Interviewer: The target is the Lmo2464 protein from Bacilli: MEKKRTRAEELGITRRKILDTARDLFMEKGYRAVSTREIAKIANITQPALYHHFEDKESLYIEVVRELTQNIQVEMHPIMQTNKAKEEQLHDMLIMLIEEHPTNILLMIHDILNEMKPENQFLLYKLWQKTYLEPFQQFFERLENAGELRNGISAETAARYCLSTISPLFSGKGSFAQKQTTTEQIDELINLMMFGICKKEV

The starting nanobody, numbered sequentially along its chain, is: EVQLVESGGGLVQAGESLRLSCAASGSISDFRVVGWYRQPPGKQREGVAAIIFGEILYYAESVKGRFAISKANAKNTVYLQMNSLRPEDTAVYYCKVRRRGENYWGQGTQVTVSS

This is the structural model for those sequences.
């Protein structure tokens, strides 16, 4: 005998579909480019069903960001507490963001600052900063304190540079190096970030 | 598609222990993150413990020293050993795994700790 789902179970399934669909669209295309009609269509539900769960597009975006940032915070900080070599830690941090939580991080901060109502911006910006900027800033602060950063480069600058250089990898296309795995692309970026492009003069 | 089935929850007195199990329908070695979350009554779901990239351990501050996460790849099972349970540990406990951005959740198992 097939057991029928309860209404509560059906609502929970529908809410999960909406959140997952919205996350993927918002993080790929940006807040302004996504409509609740598009989300409902891809989630295979009606717009009234979507609005039963979420008052408006901004409320949906806020919930997407809250859930994503909580998951990342749980997972990112332990990586930084390992005794692995610095390049290996950075690699693990980047894999966590790129493969496990594919998020256009710079698009997210842009949307928070330019598309959200003022009453929501501060909370969302703090979540973004704590989740994405702070871990890399702490990583590079350890390097700075050990004398391993070049003069004139702050840990915050290094962290922002790191986040900006990984943005192309969130598309999931590997658009220029079709044969490289994500791991190979990340290792190449780490090498460029840590050692630069040009040979040093002897 | 991955299915997760939690077991081992129940009603216990403060100071007692429980061991939660989460059986996975696929190979658990394929998931880079496995872990346990909980939702206390009337509160948001929160992280409890996780194994990240097969070796890196996360524990919430409220459970450090009392809870231990482990896995048995041969049995496709994730465990949460919960010792010295307190009333504030009362919650629905969820197993979660993730592969390439996709989260798979179990149905949850109730843990109730009476004083």
């Amino acid at each position: 005998m097939e057991k029928k789902r309860t209404r509560a179970e059906e609502l929970g399934i529908t809410r999960r579909k909406i959140l997952d669909t919205a996350r993927d669209l918002f993080m790929e295309k940006g807040y302004r480019a996504v409509s609740t009609r598009e989300i409902a269509k891809i989630a295979n539900i009606t717009q009234p069903a979507l609005y039963h769960h979420f008052e408006d597009k901004e409320s949906l975006y806020i919930e997407v960001v809250r859930e994503l940032t909580q998951n990342i915070q749980v997972e990112m900080h332990p990586i930084m507490q390992t005794n692995k070599a610095k390049e290996e830690q950075l690699h693990d941090m980047l894999i966590m963001l790129i493969e496990e939580h594919p998020t256009n991080i710079l698009l997210m901060i842009h949307d928070i600052l330019n598309e959200m109502k003022p009453e929501n911006q501060f909370l969302l910006y703090k979540l973004w900063q704590k989740t994405y900027l702070e871990p890399f800033q702490q990583f590079f602060e350890r390097l700075e304190n050990a004398g391993e950063l070049r003069n004139g480069i702050s840990a915050e600058t290094a962290a922002r540079y790191c986040l900006s250089t990984i943005s192309p990898l969130f598309s999931g296309k590997g658009s220029f190096a079709q044969k490289q795995t994500t791991t190979e692309q990340i290792d190449e970026l780490i090498n460029l970030m840590m050692f630069g492009i040009c040979k040093k003069e002897v | 598609e991955v299915q997760l089935v939690e077991s081992g929850g129940g009603l216990v007195q403060a100071g007692e222990s429980l061991r939660l199990s989460c059986a996975a329908s696929g190979s658990i070695s394929d998931f880079r993150v496995v872990g346990w979350y909980r939702q206390p009554p009337g509160k948001q779901r929160e992280g409890v413990a996780a194994i990240i990239f097969g070796e890196i351990l996360y524990y919430a501050e409220s459970v450090k020293g009392r809870f231990a996460i482990s896995k048995a790849n041969a049995k496709n099972t994730v465990y949460l050993q919960m010792n010295s349970l307190r009333p504030e540990d009362t919650a629905v406990y969820y197993c979660k795994v993730r592969r390439r951005g996709e989260n798979y959740w179990g149905q949850g198992t109730q843990v109730t700790v009476s004083s």

Designer: Every effect described here is a computed judgment of a predicted structure, and neither structures nor outcomes are measured.

Interviewer: The first candidate is Val33Lys in CDR1, where valine rests against the target's Glu75. What happens?

Designer: It ranks far lower than the start and has no reliable pose. Lysine might seem to suit a glutamate, but the binder's Lys96 and Arg98 already pair with Glu75, so another positive charge may crowd them.

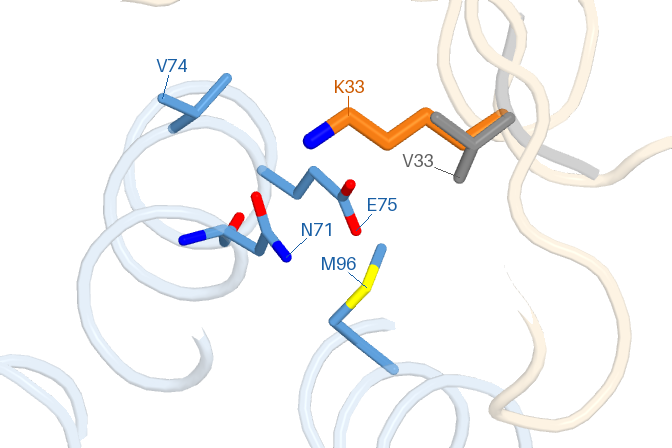
Val33Lys, laid onto the earlier pose near target Glu75 and Met96, with the old side chain gray, the new orange and target residues blue. Each close-up shows one of several predicted models, with close polar atoms joined by dashes; the description keeps to bonds found in a majority of the models.

Interviewer: What about Arg99Lys in CDR3? That arginine only grazes the target's Glu100.

Designer: The ranking is essentially unchanged, so the start remains the incumbent. Lysine finds no lasting contact, and this position probably contributes little.

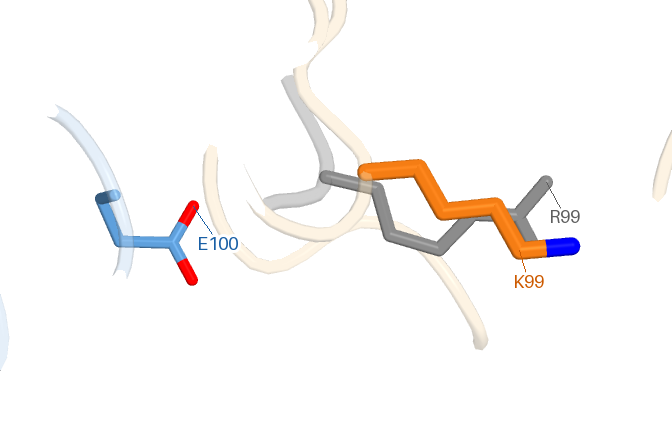
Arg99Lys beside target Glu100.

Interviewer: Take Arg32Leu/Phe53Val/Arg100His. Arg32 forms salt bridges with the target's Glu99 and Glu100, which Arg100 brushes. Phe53, in CDR2, lies against target Ile79, Asp92, Ile95 and Met96.

Designer: This is predicted to bind far worse, with no dependable placement. Losing salt bridges and shrinking a hydrophobic contact could both hurt, but their effects can't be separated.

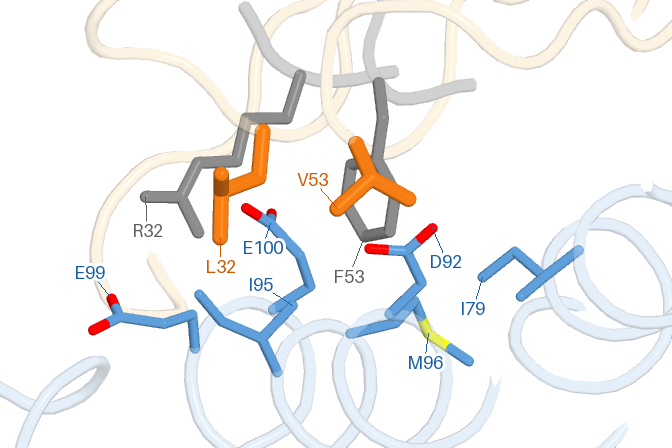
Arg32Leu/Phe53Val near target Ile79, Met96, Glu99 and Glu100.

Interviewer: And Ile56Val, where the CDR2 isoleucine contacts the target's Pro78, Ile79 and Thr82?

Designer: The modelled interaction gets weaker, and the pose becomes uncertain. Valine is one carbon smaller, which suggests this largely nonpolar patch needs a side chain with reach.

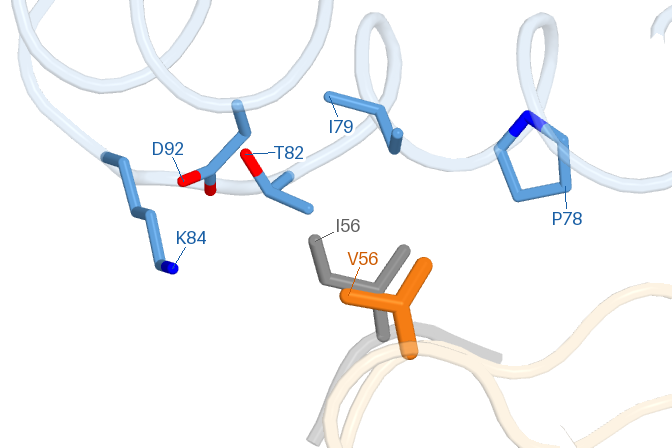
Ile56Val beside target Pro78, Ile79 and Thr82.

Interviewer: Next door is Glu55Ser. The glutamate has a salt bridge to the target's Lys84.

Designer: It ranks higher and becomes the incumbent. Serine makes no steady contact, while the binder's Arg32 gains one with target Ile95. An exposed salt bridge can be worth little, though the contacts don't clearly explain the gain.

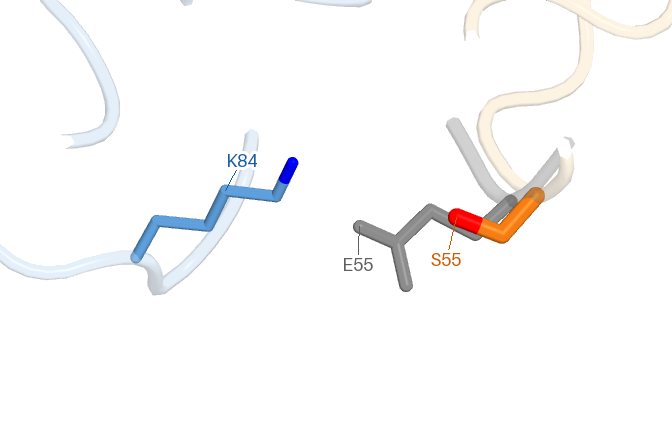
Glu55Ser beside target Lys84.

Interviewer: How does Arg32Lys fare? Arginine now touches the target's Ile95 and pairs with its Glu99 and Glu100.

Designer: Predicted binding is far worse. Lysine keeps Glu100 but loses the other two, and new contacts elsewhere don't compensate. Arginine's longer, broader charged end probably spans the two acids better in this pose.

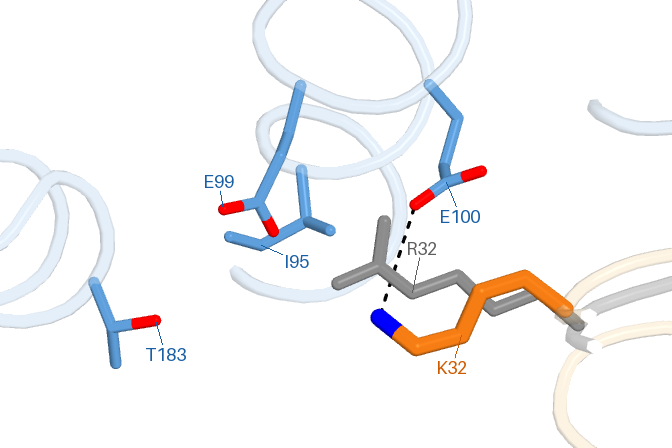
Arg32Lys near target Ile95, Glu99 and Glu100.

Interviewer: Consider Gly101Leu in CDR3, where glycine shares a backbone hydrogen bond with the target's Glu99.

Designer: The modelled interaction becomes much weaker. Leucine leans on target Arg23 and Pro102, but the hydrogen bond goes, as does Arg32's contact with target Ile95. A branched, greasy side chain may fit this polar edge poorly.

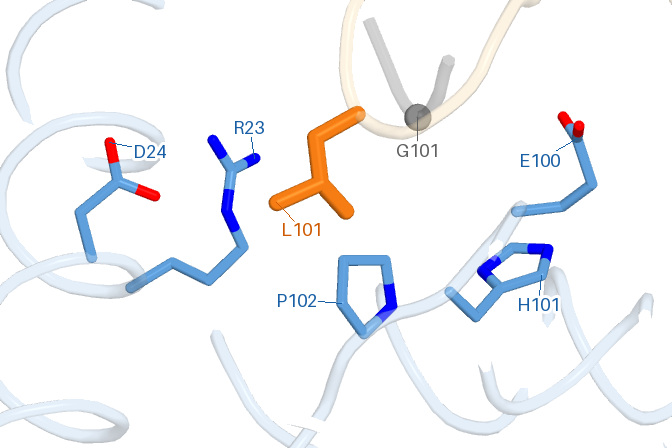
Gly101Leu near target Arg23 and Pro102, with the old binder laid onto the new pose.

Interviewer: And Gly101Glu, replacing that same backbone-bonded glycine?

Designer: It ranks far lower, without a trustworthy pose. Repulsion from the target's Glu99 and Glu100 is a plausible cause.

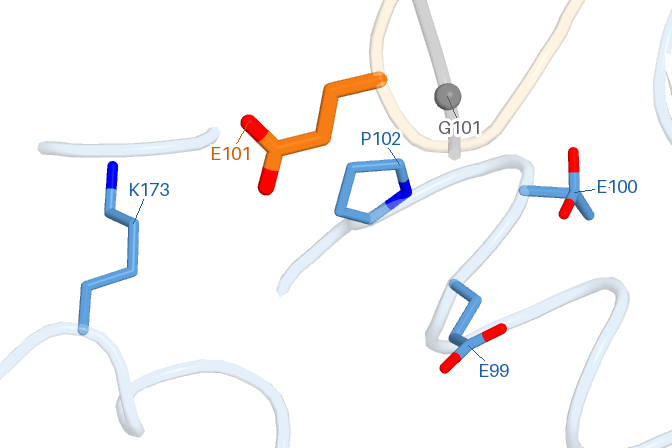
Gly101Glu near target Glu99, Glu100 and Pro102.

Interviewer: Now Arg32Ser/Arg98Thr/Gly101Phe. Arg32 and Gly101 both engage the target's Glu99, and Arg98 in CDR3 bridges its Glu75 and Glu100 while touching its His101.

Designer: This candidate is predicted to bind far worse and finds no convincing position. Stripping two arginines from an acidic surface is a likely cause, though phenylalanine may contribute.

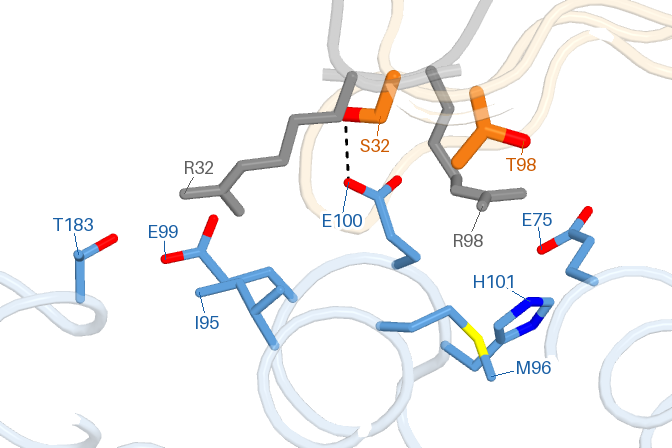
Arg32Ser and Arg98Thr near target Glu75, Glu99 and Glu100.

Interviewer: What of Val33Tyr? In the incumbent, valine only skims the target's Glu75 and Glu100.

Designer: The modelled interaction gets stronger, and the change is carried forward. Tyrosine settles against Glu75, although the binder's Ile52 loses target Ile79. The ring probably adds contact without the extra charge lysine brings.

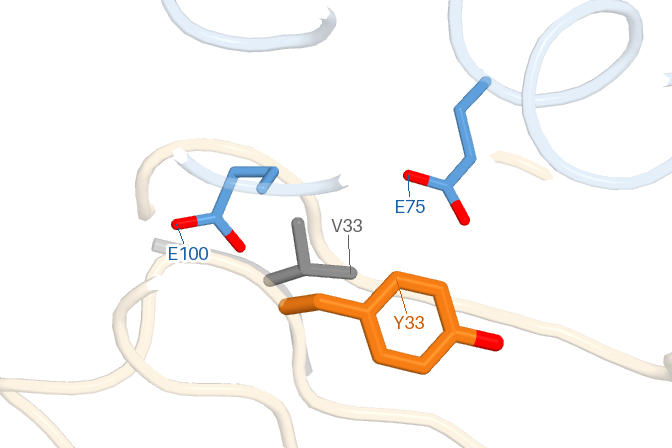
Val33Tyr beside target Glu75 and Glu100.

Interviewer: Then comes Tyr33Asn/Ile56Tyr/Gly101Lys. On the target, Tyr33 touches Glu75, Ile56 covers Pro78, Ile79 and Thr82, and Gly101 bonds to Glu99's backbone.

Designer: It ranks higher, giving a new incumbent with a shifted pose. Asn33 hardly reaches target Glu100. Tyr56 keeps Pro78 and Ile79 and hydrogen-bonds to the target's Lys84 and Asp92. Lys101 bonds to the backbone of target Ile98 and lies along Glu99 through Pro102. The binder's framework Tyr37 and Arg45 gain contacts around target Gln70, while Arg32 loses several, including its Glu99 salt bridge.

Interviewer: Which change is responsible?

Designer: None is isolated. Tyrosine plausibly suits a nonpolar patch with a polar rim, and lysine's flexibility and positive charge may suit the acidic edge better than leucine or glutamate.

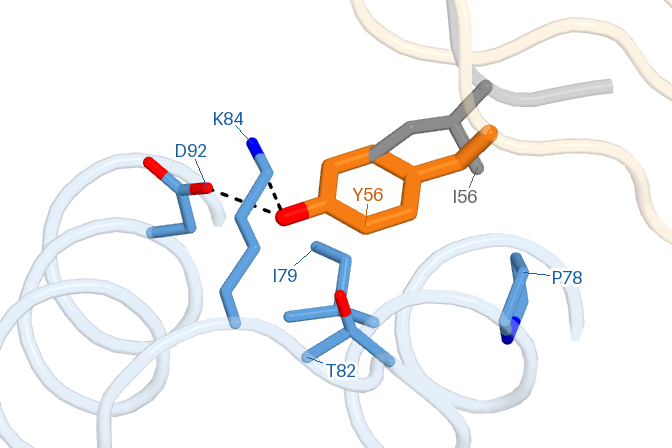
Ile56Tyr among target Pro78, Ile79, Lys84 and Asp92.

Interviewer: How about Tyr56Val/Lys96Arg/Arg100Lys? Tyr56 has those ring contacts and hydrogen bonds, Lys96 in CDR3 pairs with target Glu75, and Arg100 grazes target Glu99 and Glu100.

Designer: The ranking drops far lower. Val56 touches only target Pro78 and Thr82, losing the hydrogen bonds. Arg96 keeps the salt bridge and adds target Asn71, while Lys100 stays peripheral. I suspect position 56, since valine alone also ranks below isoleucine, but the other changes may matter.

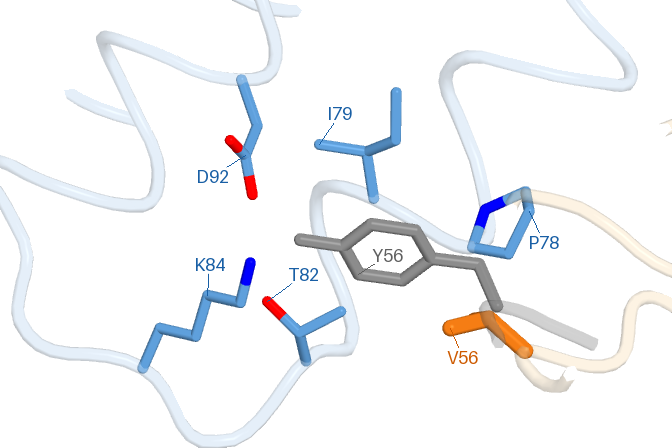
Tyr56Val near target Pro78, Thr82, Lys84 and Asp92.

Interviewer: Take Leu57Trp/Tyr58Trp/Asn103Lys. In CDR2, Leu57 brushes the target's Pro78, and Tyr58 rests on its Val74, His77 and Pro78. Asn103 in CDR3 skims its Arg23 and Asn71.

Designer: It is predicted to bind much worse. Trp57 remains marginal, Trp58 loses His77, and Lys103 puts positive charge near Arg23. Despite some gains elsewhere, the binder's Tyr37 and Arg45 lose contacts around target Gln70. Bulk, repulsion or both may be responsible.

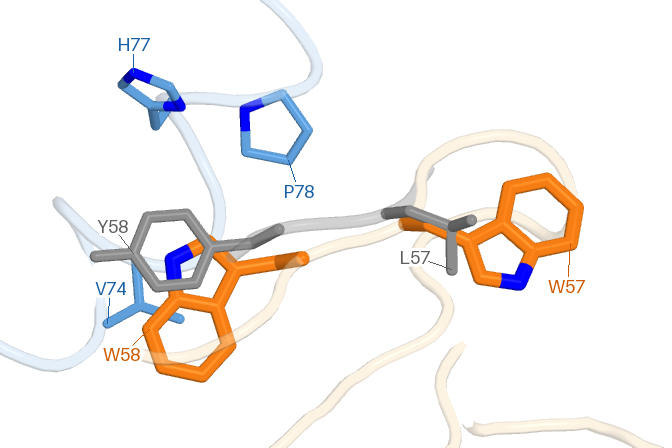
Leu57Trp/Tyr58Trp beside target Val74, His77 and Pro78.

Interviewer: And Ala50Glu/Leu57Pro/Arg98Glu? Ala50 in CDR2 and Leu57 lightly touch the target's Val74 and Pro78 respectively, while Arg98 bridges its Glu75 and Glu100.

Designer: The modelled interaction gets far weaker, and no reliable pose emerges. Reversing a charge between two glutamates should be costly, although proline could distort the backbone and Glu50 adds yet another acid.

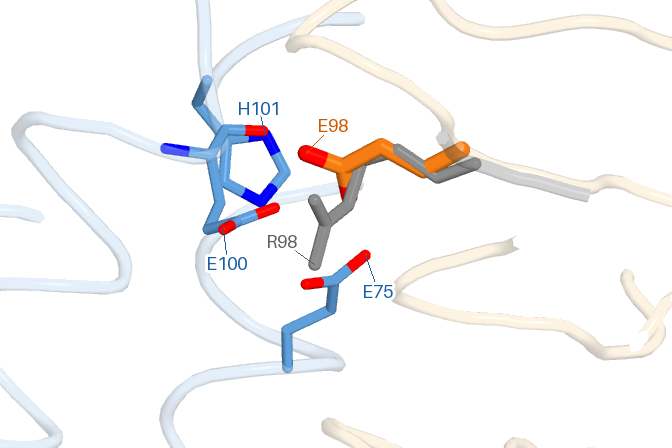
Arg98Glu, laid onto the earlier pose near target Glu75, Glu100 and His101.

Interviewer: What does Leu57Ile do, given leucine's faint contact with the target's Pro78?

Designer: The ranking stays about level, and the incumbent stands. Isoleucine touches Pro78 just as lightly, so the swap probably alters little.

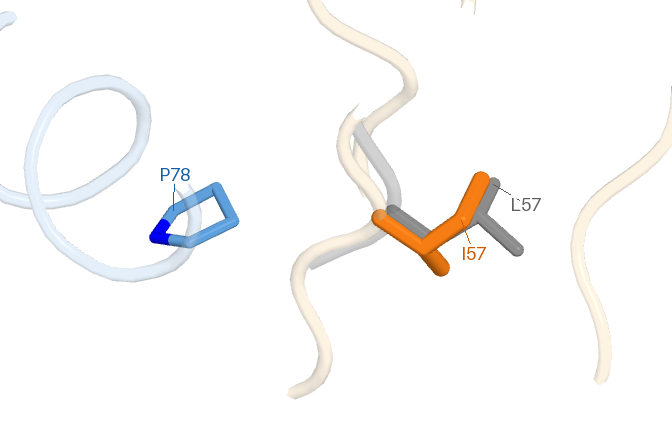
Leu57Ile beside target Pro78.

Interviewer: Which design comes out best overall?

Designer: The one carrying Val33Asn/Glu55Ser/Ile56Tyr/Gly101Lys relative to the start. It is predicted to bind far better, with a confidently modelled interface: EVQLVESGGGLVQAGESLRLSCAASGSISDFRNVGWYRQPPGKQREGVAAIIFGSYLYYAESVKGRFAISKANAKNTVYLQMNSLRPEDTAVYYCKVRRRKENYWGQGTQVTVSS

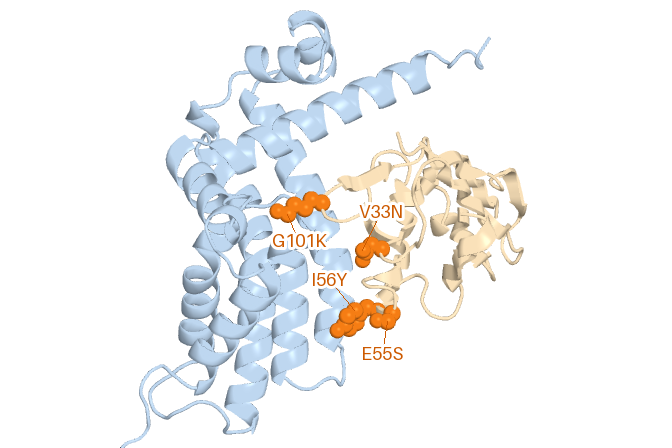
The final complex, with the target pale blue, the binder pale orange and side chains that differ from the start as orange spheres.

Interviewer: So what does this target want from a binder?

Designer: The predictions favor positive CDR3 side chains against its acidic surface: Lys96 at target Glu75, Arg98 between Glu75 and Glu100, and Lys101 along Ile98 through Pro102. They also favor aromatic CDR2 residues on its helices: Phe53 on target Ile79 and Met96, Tyr58 on Val74, His77 and Pro78, and Tyr56 covering Pro78 and Ile79 while hydrogen-bonding to Lys84 and Asp92. In the framework, Tyr37 rests on target Gln70 and Val74, and Arg45 pairs with target Glu67. Several of these preferences rest on contacts and combined changes only.

Binder position 55 does better with serine than glutamate, position 33 accepts uncharged tyrosine or asparagine, and 57 and 99 tolerate conservative swaps. The predictions argue against valine at 56, leucine or glutamate at 101, lysine at 33 and, at least in the earlier pose, lysine for Arg32. Positive charge appears to help only where its reach and position fit the target's acids.